Side chains at the interface of a minibinder and a tail assembly chaperone

The target was a tail assembly chaperone with this sequence: MSNGEPPAHLGGPWAAPHLPLYLARRQSKGLPPMSTILNLDNIREEADREFGAPVPIQIDKDTVVHLRNATRLRKDVRKDVLKQLDIIKAVNDKSSDDTTEADVDKLTNAVFKILSLAAGRDSKTLLDAIDEDVAVATKILNHWLEETQVGEASSSED

The starting minibinder, 82 residues long, had this sequence: SLEEYLALLLKAEIRLMLIRMREAAESEEELESIRRLEREAEFYFENPDVPFPDDFPVSDRNEPLFESIRDTVREYRRTKRA

Here is the predicted structure of the unmutated complex.
Amino acid sequence: MSNGEPPAHLGGPWAAPHLPLYLARRQSKGLPPMSTILNLDNIREEADREFGAPVPIQIDKDTVVHLRNATRLRKDVRKDVLKQLDIIKAVNDKSSDDTTEADVDKLTNAVFKILSLAAGRDSKTLLDAIDEDVAVATKILNHWLEETQVGEASSSED
Amino acid sequence: SLEEYLALLLKAEIRLMLIRMREAAESEEELESIRRLEREAEFYFENPDVPFPDDFPVSDRNEPLFESIRDTVREYRRTKRA
């Protein structure tokens, strides 16, 4: 459906009198100047816009770490994140009276593991800054979830 | 879904905050109050139509944590209703 909507200035029917030839592939000798030079910064900006930018976390005046958008995680990393979310769900499904100290450890470890997976190369810097403060870790994780559109990544697979 | 994951992590956040309050409790009276708050939070997660209290009897050092829990529950309810 969205593929059927061409740009207004060019996307109309092929029948326009000013229609570029069907095969306007008129090759110049040598390298085509524009088609062989890619501006990686522009491509990164386009990818960030389309698939999600990294989520920045400022840990001090001079240091920002980046959590990778969930849509940009490698498949194996994303699978591990989902596994940790399943652990969190399993503990959350228990009533407070049934939650053991082992359950609390699972919840805590899952939170830190997700942050580590999302931070990738920045994970040591991030976790050192958190300094095992679980309250800070959970707030960062909730922020990441909100900004990274984890649910929309799953929905887009429909 | 996003809403499912967000609700999951917001609930986890509240539970971890309550555990922090329990671990820091300095008296049996404080611990009893925290246990009651744990049950109140669980009740309000299961019953989104009931307003979460604006105030709850906690120690002065736990007031910021209670306020954070209250705000988190309110955000959770907004997300569930959306």

Every structure and binding outcome described here was predicted by computation, and none was measured.

In the first mutant, L to Y at position 16 of the binder was expected to lower affinity for the target. The leucine, on the binder's first helix, had rested against target L107 and V134, whereas the tyrosine version could not be placed reliably. A large ring with a polar tip probably suited this nonpolar patch poorly. The starting design remained the reference, the best design so far and the basis for the next mutant.

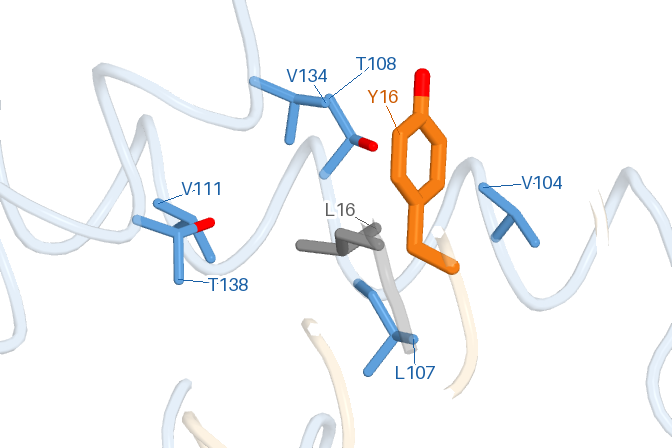
L to Y at binder position 16 near target L107 and V134, with the old side chain gray, the new one orange and target residues blue. Dashes in these pictures mark polar contacts in a single prediction; the text follows the consensus of the predictions, so the two can differ.

When we introduced L to W at position 2, the prediction was much tighter binding. Leucine had touched only target Q149, while tryptophan also reached A70 and L145. Its broad ring likely buried nonpolar surface that leucine could not cover. This mutant became the reference.

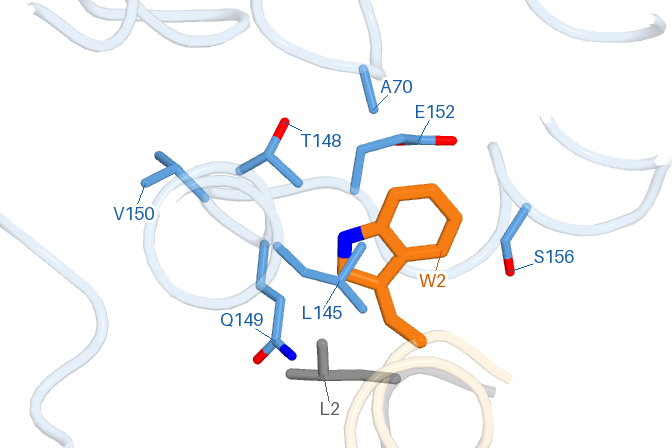
L to W at binder position 2, with target A70, L145 and Q149.

R to V at position 15 appeared highly detrimental to modelled binding. Arginine had hydrogen bonded to target T99 and to the backbone of V91, N92 and K94. With valine, which is short and has no side-chain donors, no dependable complex emerged. Arginine stayed.

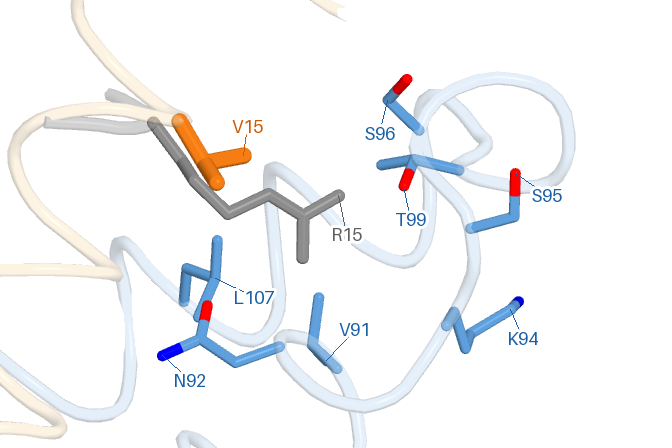
R to V at binder position 15, with target V91, N92, K94 and T99.

The joint effect of E to D at position 13, L to F at position 16 and I to E at position 19 on predicted binding was strongly detrimental. In the reference, binder E13 had engaged target T138, K139 and N142, while binder L16 and I19 had touched target L107 and V104, respectively. The mutant's placement was uncertain, and the loss could not be assigned to any one mutation. None was kept.

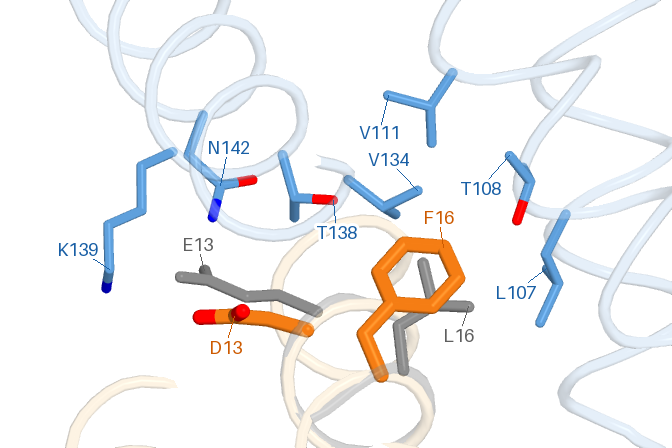
E to D at binder position 13 and L to F at position 16, with target L107, V134, K139 and N142.

As for L to E at position 8, the binder ended up binding better in the prediction. Leucine had lain against target L85, I88, K89 and N92. Glutamate kept the K89 contact and the backbone hydrogen bond to N92, and added a side-chain bond to N92, which may have outweighed the lost packing. Nearby, binder Y5 gained a hydrogen bond to target D86. This became the new reference.

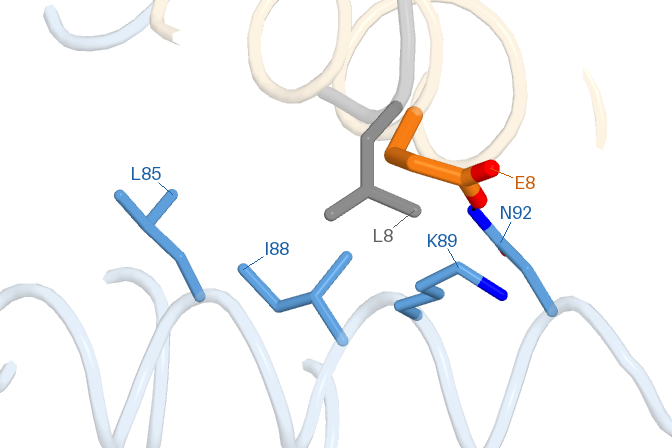
L to E at binder position 8, with target L85, I88, K89 and N92.

Y to D at position 5, compared with the reference, was predicted to reduce affinity. Tyrosine had covered target L82 and L85 and bonded to D86, but aspartate retained only L85. Bringing a negative charge near target D86 may have been costly, and the mutation was dropped.

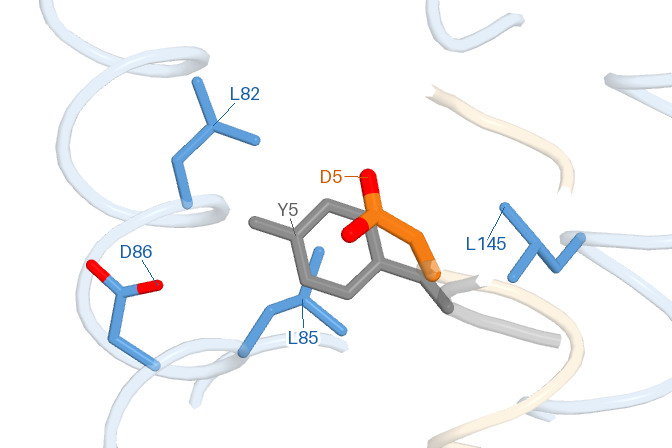
Y to D at binder position 5, with target L82, L85 and D86.

E to N at position 8 of the binder was expected to lower affinity. Asparagine preserved the contact with target K89 and the backbone bond to N92, but lost the side-chain bond. That bond, or a negative charge beside the target's lysine, plausibly gave glutamate its advantage. The reference kept E8.

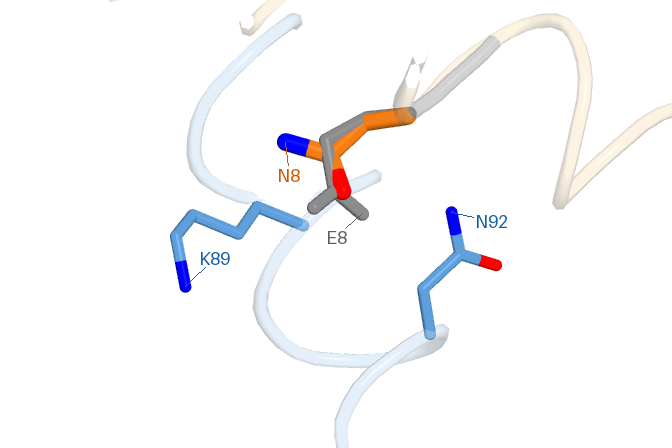
E to N at binder position 8, with target K89 and N92.

When we introduced L to S at position 9, we saw tighter computed binding. Leucine had sat among target I88, L141 and L145, whereas serine hydrogen bonded to N142. Elsewhere, binder R15 gained a bond to target N92, and binder R20 formed a salt bridge with target D133. The smaller residue may have let the helix settle into these polar contacts. The mutant was carried forward as the reference.

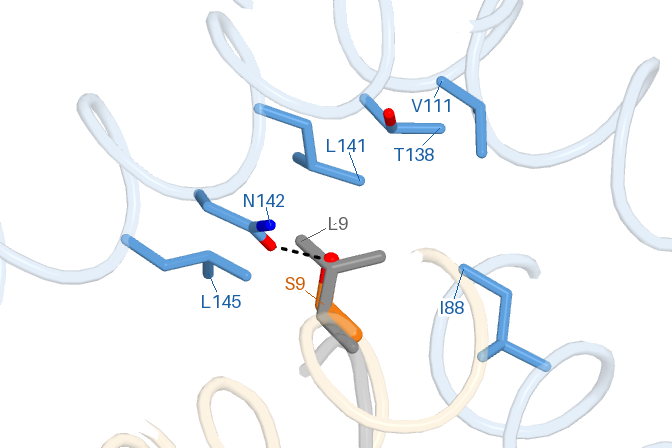
L to S at binder position 9, with target I88, L141, N142 and L145.

L to G at position 16 appeared detrimental to predicted binding. Leucine's contact with target L107 disappeared, and glycine found no lasting partner. Binder R15 also lost its bonds to target V91 and T99. Removing the side chain probably left a gap and may have loosened the helix, so leucine was retained.

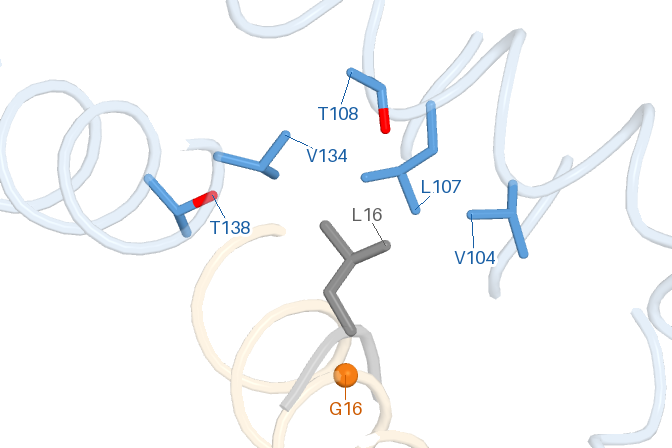
L to G at binder position 16, with target V104, L107 and V134.

The combined effect of Y to P at position 5, L to Q at position 10 and E to R at position 23 on computed binding was favorable. Proline kept target L85 but gave up L82 and D86, as aspartate had, though without adding a charge. Glutamine only grazed target N142, where leucine had made firmer contact. At position 23, glutamate had lacked a steady partner, while arginine formed a salt bridge with target E101. Binder M17 also came to rest on target V134 and A135. The new charge pair was a plausible contributor, but no mutant isolated it. All three mutations entered the reference.

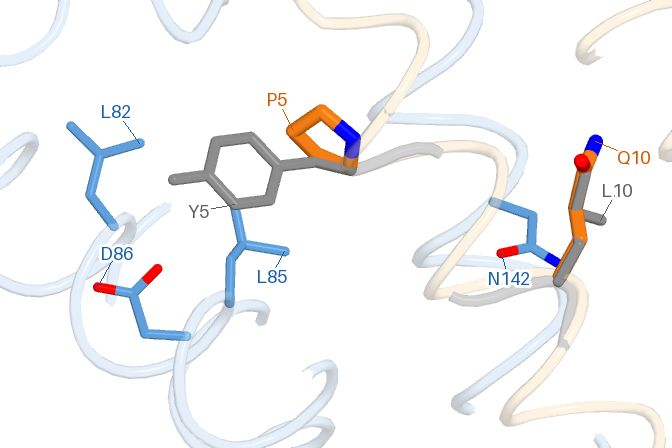
Y to P at binder position 5 and L to Q at position 10, with target L82, L85, D86 and N142.

L to I at position 16 of the binder was expected to lower affinity sharply. Both isomers touched target L107 and V134, so the local contacts did not explain the result. Binder M17 did lose its hold on target V134 and A135, suggesting that branching close to the backbone disturbed the neighboring fit. The reference was unchanged.

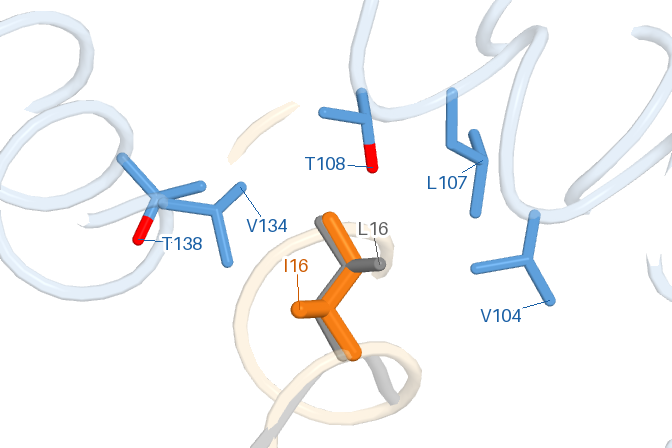
L to I at binder position 16, with target L107 and V134.

With R to N at position 15, the model showed much looser binding. Arginine had bonded to target T99 and the backbone of V91 and K94, while asparagine merely brushed V91, N92 and S96. Binder K11 also let go of target N92. Polarity without arginine's reach or charge seemed insufficient, and R15 stayed.

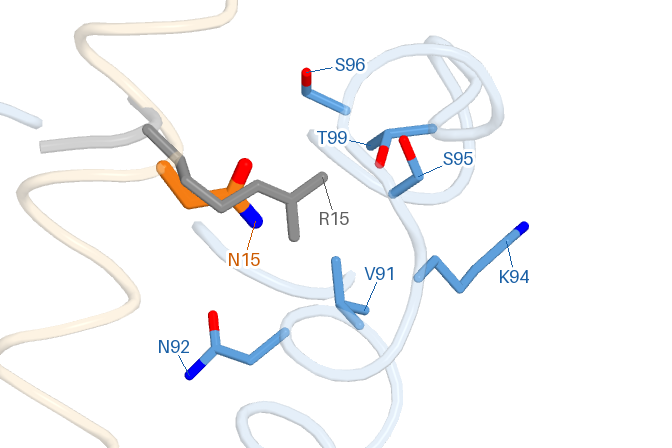
R to N at binder position 15, with target V91, N92, K94 and T99.

Q to Y at position 10 appeared detrimental to modelled binding. Where glutamine had scarcely met target N142, tyrosine lay against it and hydrogen bonded to E146. However, binder L6 lost target N142, and binder M17 lost target V134 and A135. The local gain may have cost more elsewhere along the helix, and the mutation was set aside.

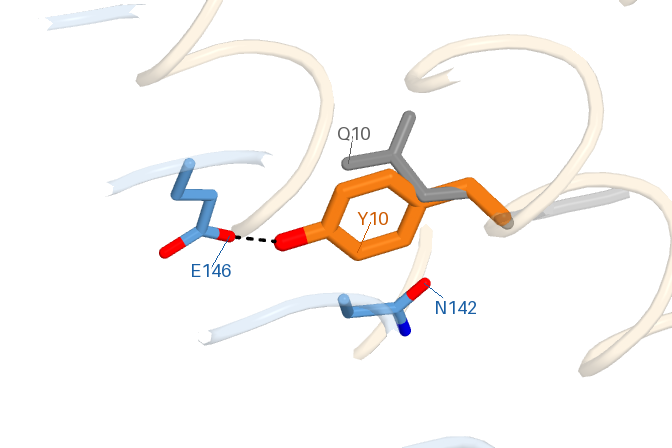
Q to Y at binder position 10, with target N142 and E146.

As for W to H at position 2, E to K at position 8 and K to N at position 11 together, the binder was predicted to end up binding far worse. Tryptophan had by now been nestled among target A70, R78, L82, L85, L145, T148 and E152, none of which histidine held. Binder K8 lacked glutamate's side-chain bond to target N92 and put a positive charge beside target K89. Binder N11 still touched target N92 but no longer bonded to its backbone. Any of these could have contributed, and none was kept.

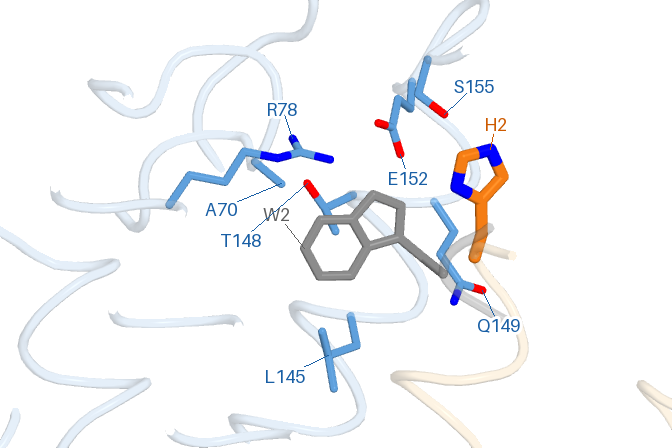
W to H at binder position 2 in the triple mutant, with target A70, R78, L145 and T148.

L to M at position 6, compared with the reference, was predicted to reduce affinity greatly. Leucine had contacted target N142, L145 and E146, and methionine kept the latter two. Binder M17 again parted from target V134 and A135. These modest changes did not fully account for so large a drop. Leucine remained.

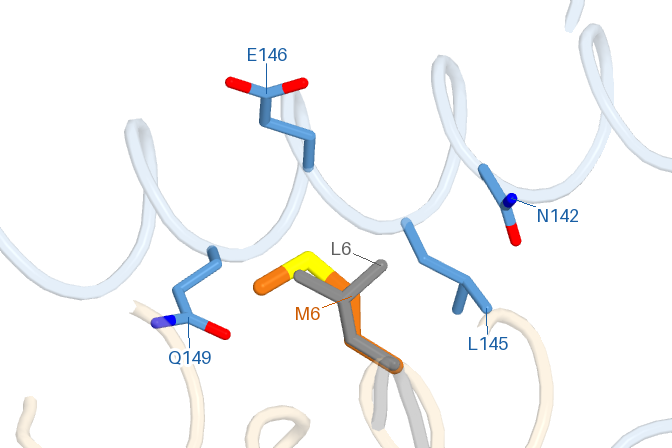
L to M at binder position 6, with target N142, L145 and E146.

On its own, W to H at position 2 was expected to lower affinity for the target. Histidine again made no stable contact, probably because its smaller, more polar ring could not span the surface that tryptophan had covered. The loss was milder than in the triple mutant, suggesting that the mutation at position 8 or 11, or both, had added harm there. The reference kept W2.

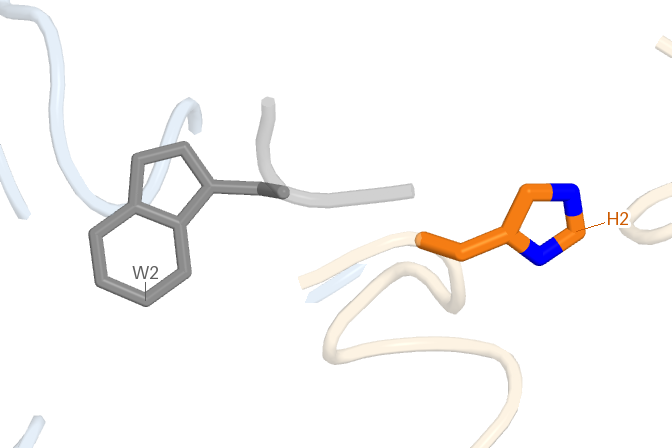
W to H at binder position 2, with the old binder overlaid on the new pose.

When we introduced E to V at position 13, the prediction was far looser binding. Valine still touched target T138, but glutamate's salt bridge with K139 and hydrogen bond to N142 were gone. The site apparently depended on a carboxylate that a nonpolar side chain could not replace, and the mutation was rejected.

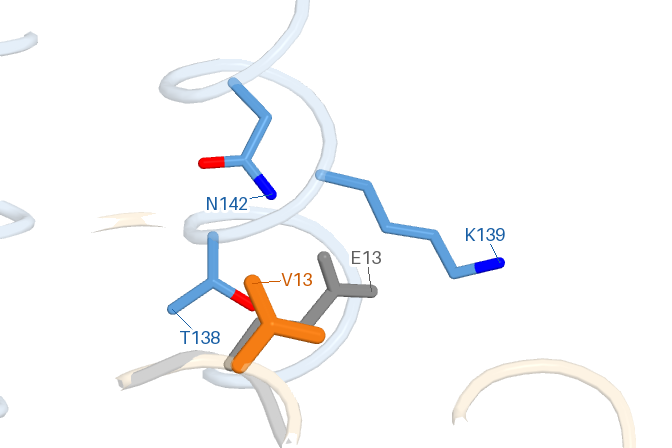
E to V at binder position 13, with target T138, K139 and N142.

The best design overall differed from the start in carrying W2, P5, E8, S9, Q10 and R23. It was predicted to bind far better, with a confidently modelled interface, and its sequence was: SWEEPLAESQKAEIRLMLIRMRRAAESEEELESIRRLEREAEFYFENPDVPFPDDFPVSDRNEPLFESIRDTVREYRRTKRA

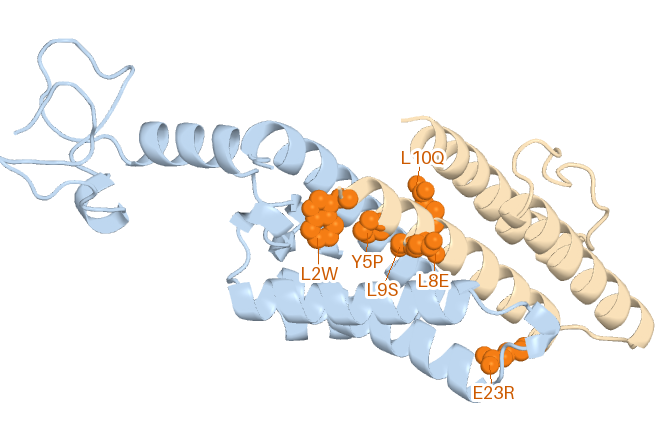
The whole final complex, with the target pale blue, the binder pale orange and side chains that differ from the start as orange spheres.

For this target, the predictions favored a first helix that combined close nonpolar packing with well-placed polar groups. On the binder, packing called for a large aromatic ring at position 2 and leucines at positions 6 and 16. The main polar anchors were binder R15, reaching the target's V91 to T99 stretch, and binder E13, pairing with target K139 and N142. Glutamate at position 8 and serine at position 9 each outperformed leucine and bonded to a target asparagine. Binder R20 and R23 complemented target D133 and E101, although their separate worth was untested.

The predictions disfavored shortening binder residue 15, removing the acid at 8 or 13, and placing histidine at 2, aspartate at 5 or tyrosine at 10. They also argued against replacing the leucine at 6 or 16, even with a residue as similar as methionine at the former or isoleucine at the latter.